# Side-chain replacements in a minibinder against a DUF2116 zinc-ribbon protein

The binder covers a patch of β-strands and connecting loops on a DUF2116 family Zn-ribbon domain-containing protein from Bacteroidota. The strands expose aromatic and aliphatic side chains, while the loops carry several aspartates. All structures and binding outcomes here are model predictions, and experiments might show otherwise.

Target sequence: MIRFCLDCHTEIKGRADKKFCDDQCRNNYNNRRKSVDGEFVRKLNQILNKNRKLLREEIANGQSNVKRETLAKKGFDFDYHTHYHLSDAGKVYIFCYEYGYTLAGDDEVILMKKE

Starting binder, 87 residues: MSREEFRRRIKEAVSGKLDPNRQPHLFDAIVDHLARRGSKLSEENARNLIRQMVRIFMLPPPLSREEANRLVDELMRILEEFIRENQ

Co-folded model of the target and the binder:
Amino acid sequence: MIRFCLDCHTEIKGRADKKFCDDQCRNNYNNRRKSVDGEFVRKLNQILNKNRKLLREEIANGQSNVKRETLAKKGFDFDYHTHYHLSDAGKVYIFCYEYGYTLAGDDEVILMKKE
Amino acid sequence: MSREEFRRRIKEAVSGKLDPNRQPHLFDAIVDHLARRGSKLSEENARNLIRQMVRIFMLPPPLSREEANRLVDELMRILEEFIRENQ
């Protein structure tokens, strides 16, 4: 059976479980994969975690009804969420992990923690 | 009217006033919910969903209360026509 290095694609000689030519190829492959695969997820997680933290802090300060503009000024990014729920009662619930909001009136949101 | 034509008419009606592309999955999800469930919703509940869609996707500078209400009324008329033609 012909086996190829996962990094440089040169034929591998030796043990059947060998996947790389040497430690340099293994390190290159692992570093490249971590950089590419992780960057997109890390950027999304940074935005979502910031949103989650902002919602948590407002709730912890006793504020369940806040202006949309106030969240925006603190850096809340309304373009990102983990999930949403639509109800036949006419509500849209938007969540960043366990913390979320729904619109109230013209310029406010009601904050909540999912249970 | 087909669901595709309903979506198209909604998007045409909001053009220049809302930006569906900010959260395109959510916008489309609300529109599809209205198409699928609209005949089961009360007028008030359907209007509330449309009102929230307008508020979520409103372009800056924001619509006045009267401008937003007129857009909601227009979108409700499109929904009511869709429901009527599919009964």

The binder's second and third helices lie across target Tyr84, Leu86, Val92 and Leu103 and reach the target loop from Asp88 to Gly90. Binder arginines pair with target Asp79, Asp88 and Asp106. Each variant is built on the running best, initially the starting binder. Residues belong to the binder unless marked as the target's.

## Variant 1: His33Tyr and Asn45Glu

With His33Tyr and Asn45Glu, the complex is predicted to form less readily. His33 rests against target Leu86 and hydrogen-bonds to target Asp88, whose backbone also bonds to Asn45. The variant cannot be placed reliably. Glutamate may repel the aspartate, or tyrosine may fit poorly, but their effects cannot be separated.

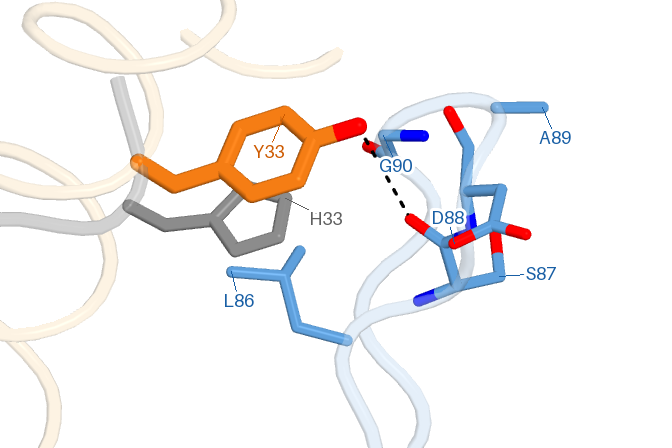
His33Tyr, with the old side chain in gray, the new one in orange, and target residues including Leu86 and Asp88 in blue. Here and below, any dashes link polar atoms that lie close in one sampled model; the text follows the consensus of the predictions, so the two can differ.

## Variant 2: Gln52Ile

The binder carrying Gln52Ile falls far short of the running best in predicted binding. From helix 3, Gln52 hydrogen-bonds to the backbone of target Gly90 and Val92. The new arrangement is uncertain, but isoleucine's side chain cannot make such bonds, which probably contributes.

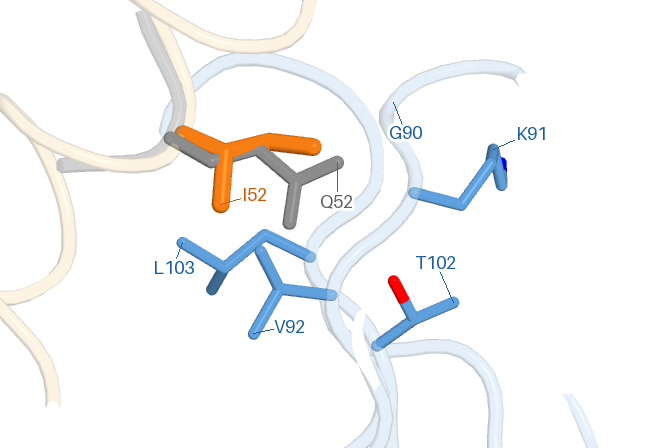
Gln52Ile beside target Gly90, Val92 and Leu103.

## Variant 3: Arg37Met

In terms of predicted binding, Arg37Met is a step backward. Arg37, on helix 2, forms a salt bridge with target Asp88. No dependable structure emerges for the variant, though loss of the positive charge is a likely cause.

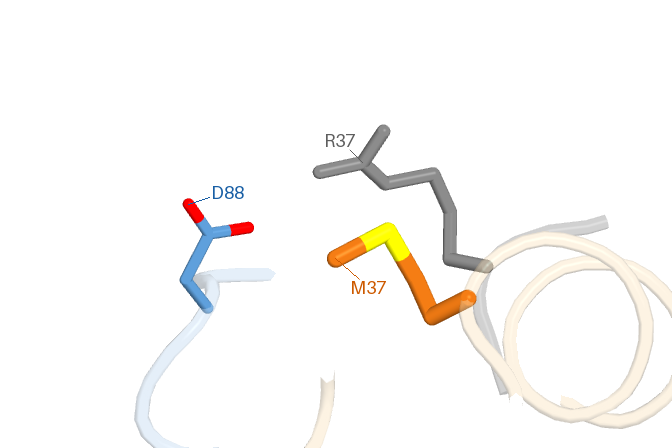
Arg37Met near target Asp88.

## Variant 4: Gln23Met

With Gln23Met, the complex is expected to form more readily, and this variant becomes the running best. Gln23, in the loop before helix 2, hydrogen-bonds to target His81 and the backbone of target Phe78. Methionine gives up those bonds and lies against target Asp79 and His81, while Arg22 adds packing against that aspartate. A flexible nonpolar chain apparently suits this spot.

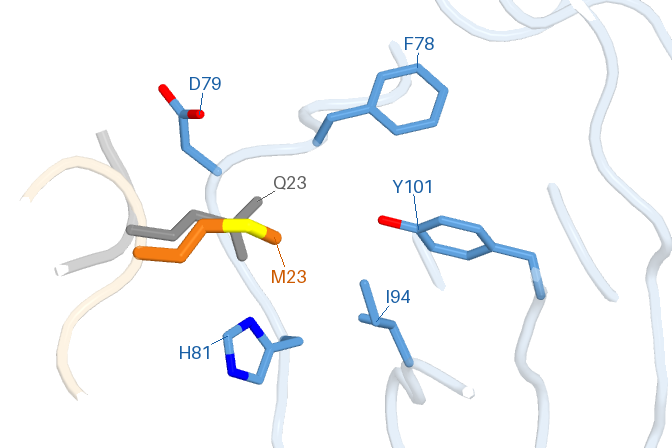
Gln23Met among target Phe78, Asp79 and His81.

## Variant 5: Leu26Ile

The Leu26Ile binder is predicted to underperform the running best by a wide margin. On helix 2, Leu26 touches target Tyr84, Val92 and Ile94, whereas isoleucine reaches only the tyrosine. Ile30 also loses target Leu86. Branching next to the backbone seems to spoil the fit despite similar hydrophobicity.

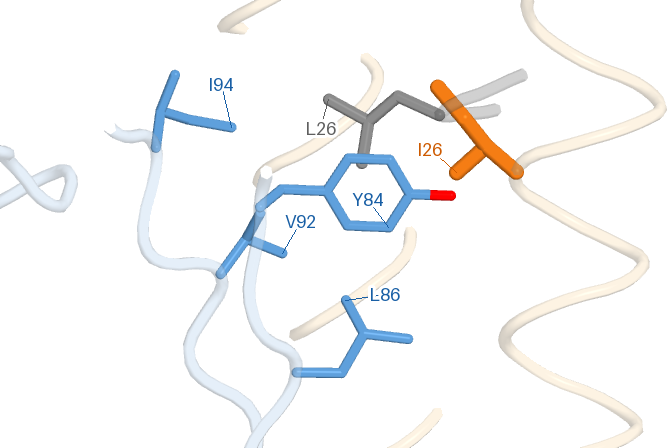
Leu26Ile facing target Tyr84, Val92 and Ile94.

## Variant 6: Ala29Ile

For computed binding, Ala29Ile is a large step backward. Ala29 sets its methyl group against target Tyr84. The variant has no trustworthy bound position, but a bulkier side chain may keep helix 2 from seating properly.

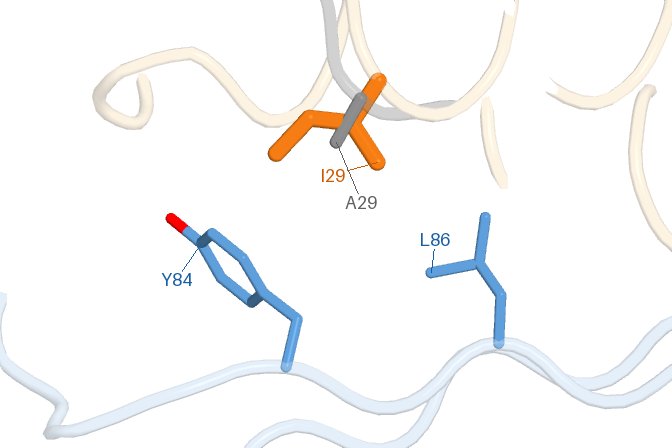
Ala29Ile next to target Tyr84 and Leu86.

## Variant 7: Arg65Thr

After Arg65Thr, the modelled complex forms about as readily, and the replacement is not kept. Arg65, on helix 4, makes a salt bridge with target Asp106, which threonine only grazes. This charge pair appears to matter less than that of Arg37.

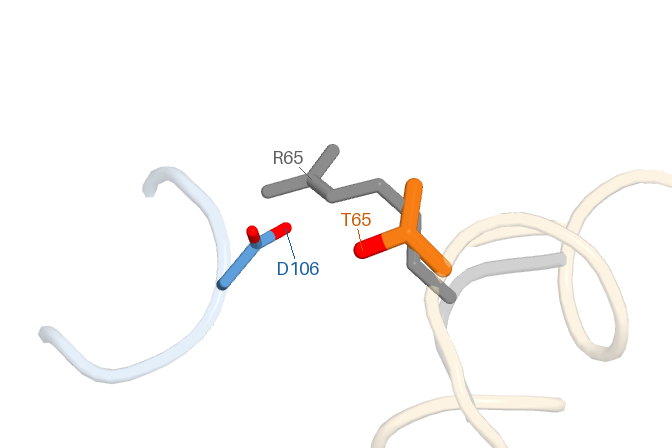
Arg65Thr near target Asp106.

## Variant 8: Met23Leu

The binder carrying Met23Leu trails the running best in predicted binding. Methionine lies against target Asp79 and His81, but leucine finds no lasting contact, and Arg22 loses its salt bridge to target Asp79. The shorter, branched side chain may lack the reach to hold this loop in place.

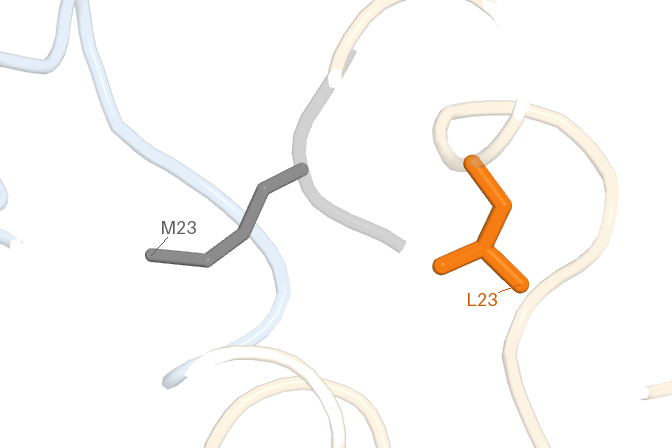
Met23Leu, with the old binder laid onto the new pose and no target residue near enough to draw.

## Variant 9: Gln52Met

In predicted binding, Gln52Met is a setback. Methionine preserves the packing against target Val92 and Leu103 but loses the hydrogen bond to the valine's backbone. The penalty is milder than isoleucine's, suggesting that both the unbranched stem and the amide of glutamine count.

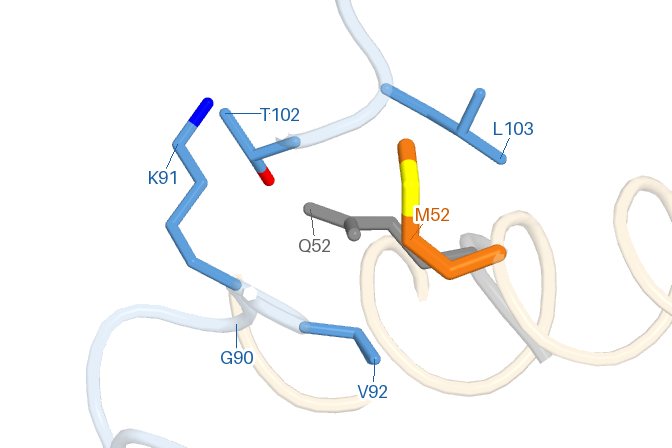
Gln52Met against target Val92 and Leu103.

## Variant 10: Ser15Arg and Asn48Gln

With Ser15Arg and Asn48Gln, the complex is predicted to form about as readily, and neither is carried forward. Loop position 15 has no persistent target contact with either side chain. On helix 3, Gln48 touches target Gly90 as asparagine does, so the interface changes little.

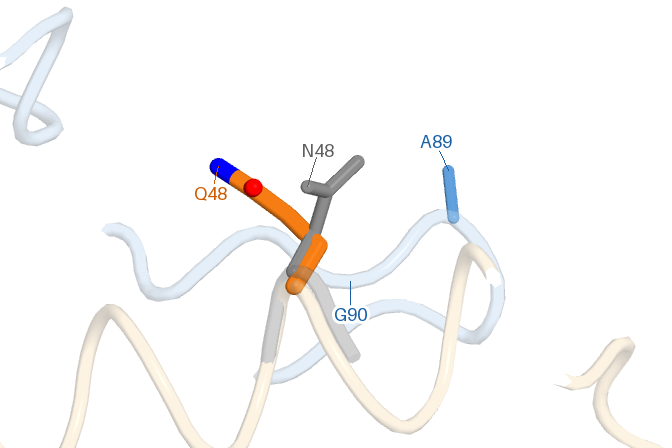
Asn48Gln beside target Ala89 and Gly90.

## Variant 11: Leu49Ile and Gln52Val

The binder carrying Leu49Ile and Gln52Val is expected to bind far less well than the running best. Leu49 meets target Gly90, and Gln52 bonds to the backbone of target Val92. The variant's contacts are unresolved. Valine lacks the amide, and both new residues are β-branched, a shape helices tend to disfavor, but neither can be blamed alone.

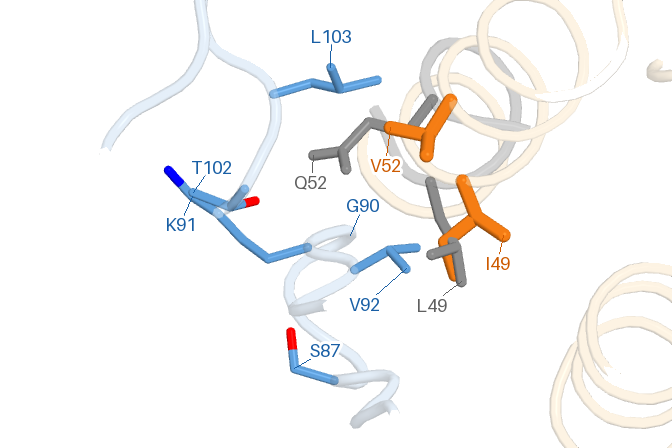
Leu49Ile and Gln52Val near target Gly90, Val92 and Leu103.

## Variant 12: Leu41Met

In terms of predicted binding, Leu41Met is a large improvement and gives the new running best. Both side chains reach target Asp88 from the loop between helices 2 and 3. With methionine, Arg37 also packs against that aspartate, and the backbones of Leu49 and target Gly90 form a hydrogen bond. Leu26 loses target Val92 and Arg22 some contact with target Asp79, but the flexible methionine may let the binder close more snugly around the target's Asp88 loop.

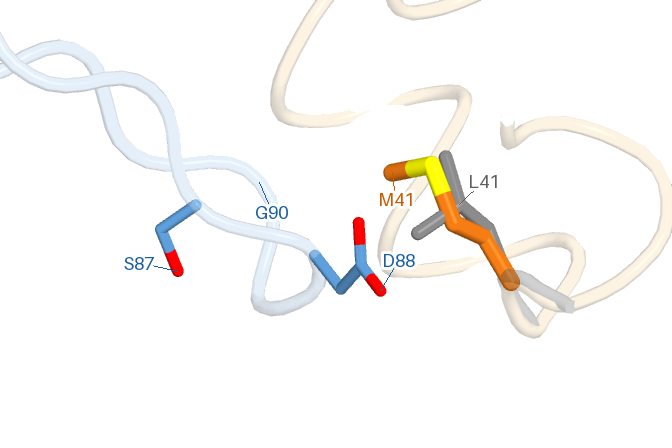
Leu41Met beside target Ser87, Asp88 and Gly90.

## Variant 13: Gln52Val and Arg55Val

With Gln52Val and Arg55Val, the modelled complex forms far less readily. In the running best, Gln52 now bonds to the backbone of target Leu103, while Arg55 bonds to that of target Gly105 and pairs with target Asp106. No reliable placement is found, and short nonpolar valines presumably cannot replace these links from helix 3.

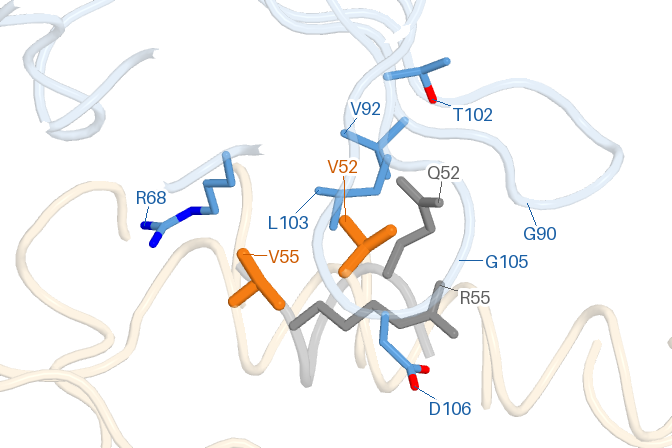
Gln52Val and Arg55Val with target Val92, Leu103, Gly105 and Asp106.

## Variant 14: Ala29Ile and Arg65Ile

The binder carrying Ala29Ile and Arg65Ile greatly underperforms the running best in computed binding. Ile29 keeps target Tyr84 and adds target Leu86, but Ile65 leaves target Asp106, and Arg22 and Met23 lose their hold on target Asp79. Variants 6 and 7 point to bulk at position 29 as the likelier cause.

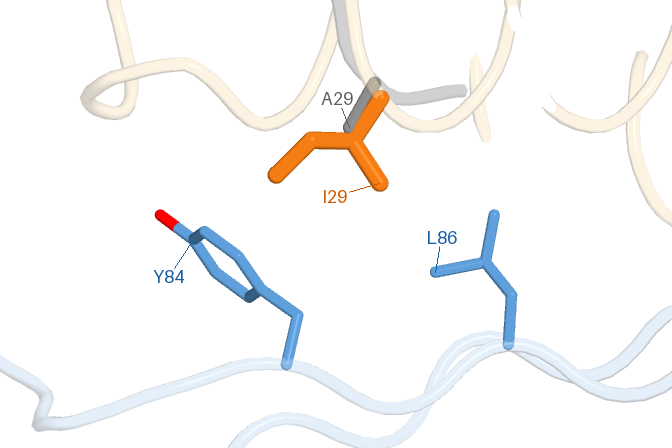
Ala29Ile against target Tyr84 and Leu86.

## Variant 15: Ala29Gly and Leu49Met

For predicted binding, Ala29Gly with Leu49Met is an improvement, and both enter the running best. Gly29 only brushes target Tyr84, which alanine packs against. Met49 retains leucine's packing and backbone bond with target Gly90, and Asn48 switches from touching that glycine to hydrogen-bonding with it. The helices may settle more comfortably, although neither replacement can be credited separately.

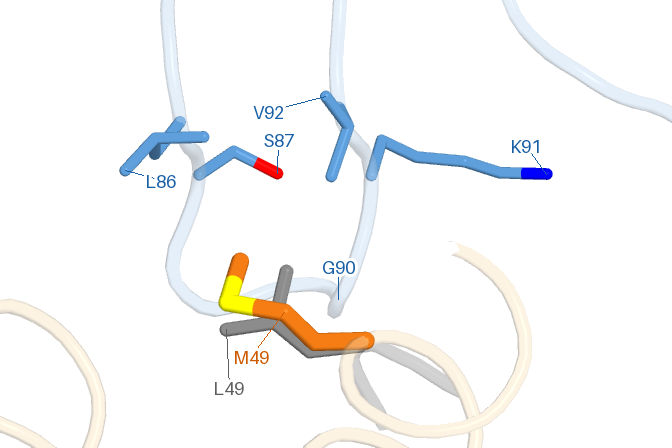
Leu49Met near target Leu86, Gly90 and Val92.

## Variant 16: Gly29Leu

After Gly29Leu, the complex is predicted to form far less readily. Leucine makes fuller contact with target Tyr84 than glycine does, but His25 loses that ring and its hydrogen bond to target His81, and Met23 loses target Asp79. A large residue here seems to gain contact at its neighbors' expense.

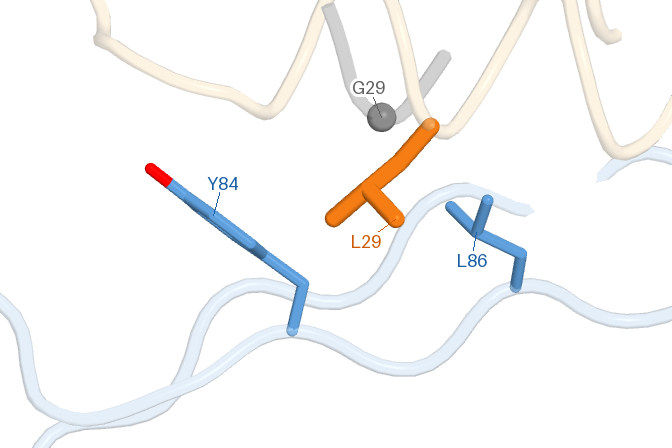
Gly29Leu facing target Tyr84 and Leu86.

## Variant 17: Met49Glu

The Met49Glu binder lags far behind the running best in modelled binding. Glutamate still touches target Gly90, but the backbone bond disappears, as do His33's hydrogen bond and Arg37's packing with target Asp88. A negative charge is probably costly beside this acidic loop.

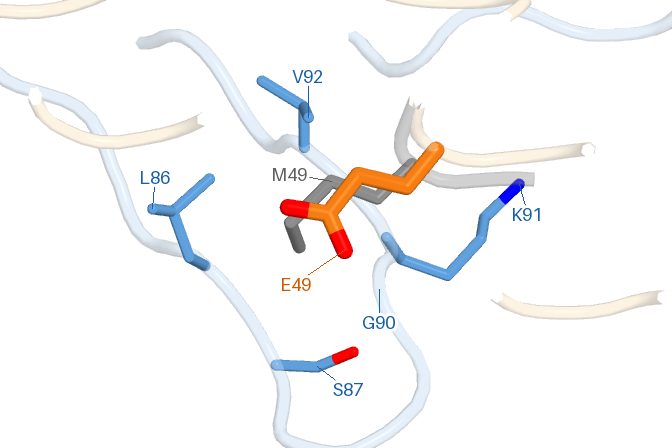
Met49Glu near target Ser87, Gly90 and Val92.

## Variant 18: Met41Lys and Arg55His

In terms of expected binding, Met41Lys with Arg55His is a large step backward. Lys41 fails to keep methionine's contact with target Asp88, while His55 retains arginine's contacts and adds target Leu103. Farther away, Met23 loses its packing and Arg22 its salt bridge. The local changes cast more suspicion on lysine, though its effect is not isolated.

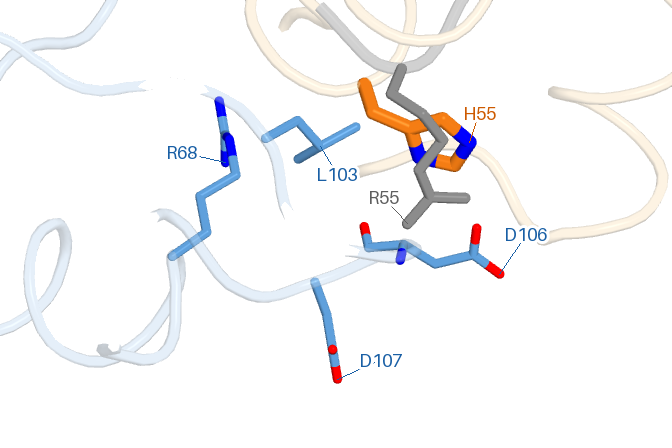
Arg55His among target Arg68, Leu103 and Asp106.

## Variant 19: Leu26Glu

With Leu26Glu, the complex is computed to form far less readily. Glutamate still lies against target His81 and Tyr84 and gains a hydrogen bond to the histidine, but His25 loses its own bond there and Met23 loses target Asp79. The exchange probably cannot repay the cost of partly burying a charge.

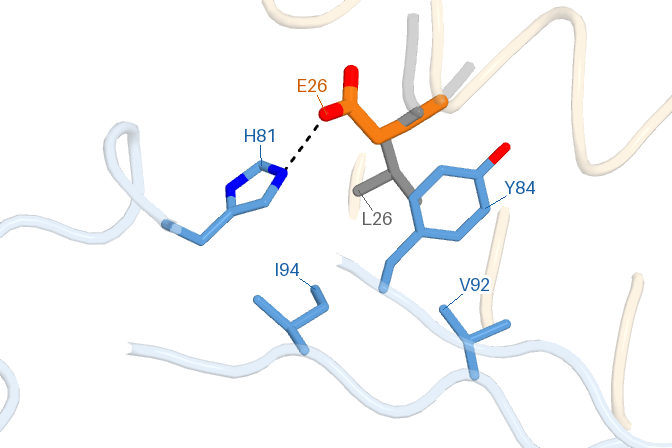
Leu26Glu beside target His81 and Tyr84.

## The best design

The best design overall is variant 15, which carries Gln23Met, Ala29Gly, Leu41Met and Leu49Met. It is predicted to bind far better than the starting binder, and its interface is modelled with confidence.

Final sequence: MSREEFRRRIKEAVSGKLDPNRMPHLFDGIVDHLARRGSKMSEENARNMIRQMVRIFMLPPPLSREEANRLVDELMRILEEFIRENQ

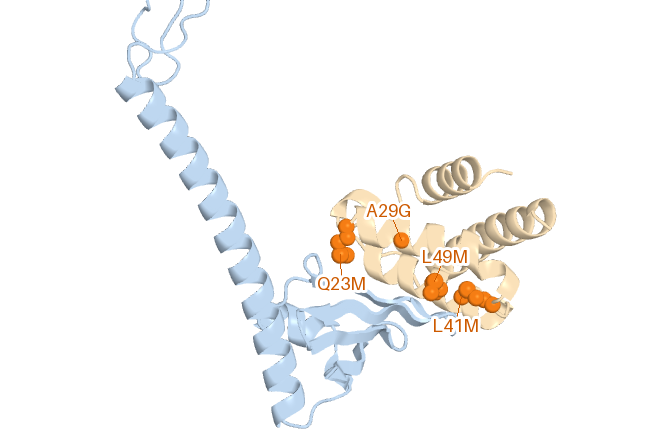
The final complex, with the target in pale blue, the binder in pale orange, and side chains that differ from the start as orange spheres.

## What this target wants from a binder

Around the target loop from Asp88 to Gly90, the predictions favor a positive charge at binder position 37 and flexible nonpolar side chains at 41 and 49, with the clearest support for Met41. His33 and Asn45 supply hydrogen bonds there and are best retained.

Along target Asp79, His81 and Tyr84, they favor methionine at 23, leucine at 26, and glycine or alanine at 29. Near target Val92 and Leu103, they favor Gln52, which both packs and bonds to exposed backbone. Positions 15, 48 and 65 appear more tolerant.

The predictions argue against bulk at 29, glutamate at 26 or 49, and nonpolar residues at 37 or 52. Shape also matters among hydrophobic residues: both leucine for methionine at 23 and isoleucine for leucine at 26 weaken modelled binding.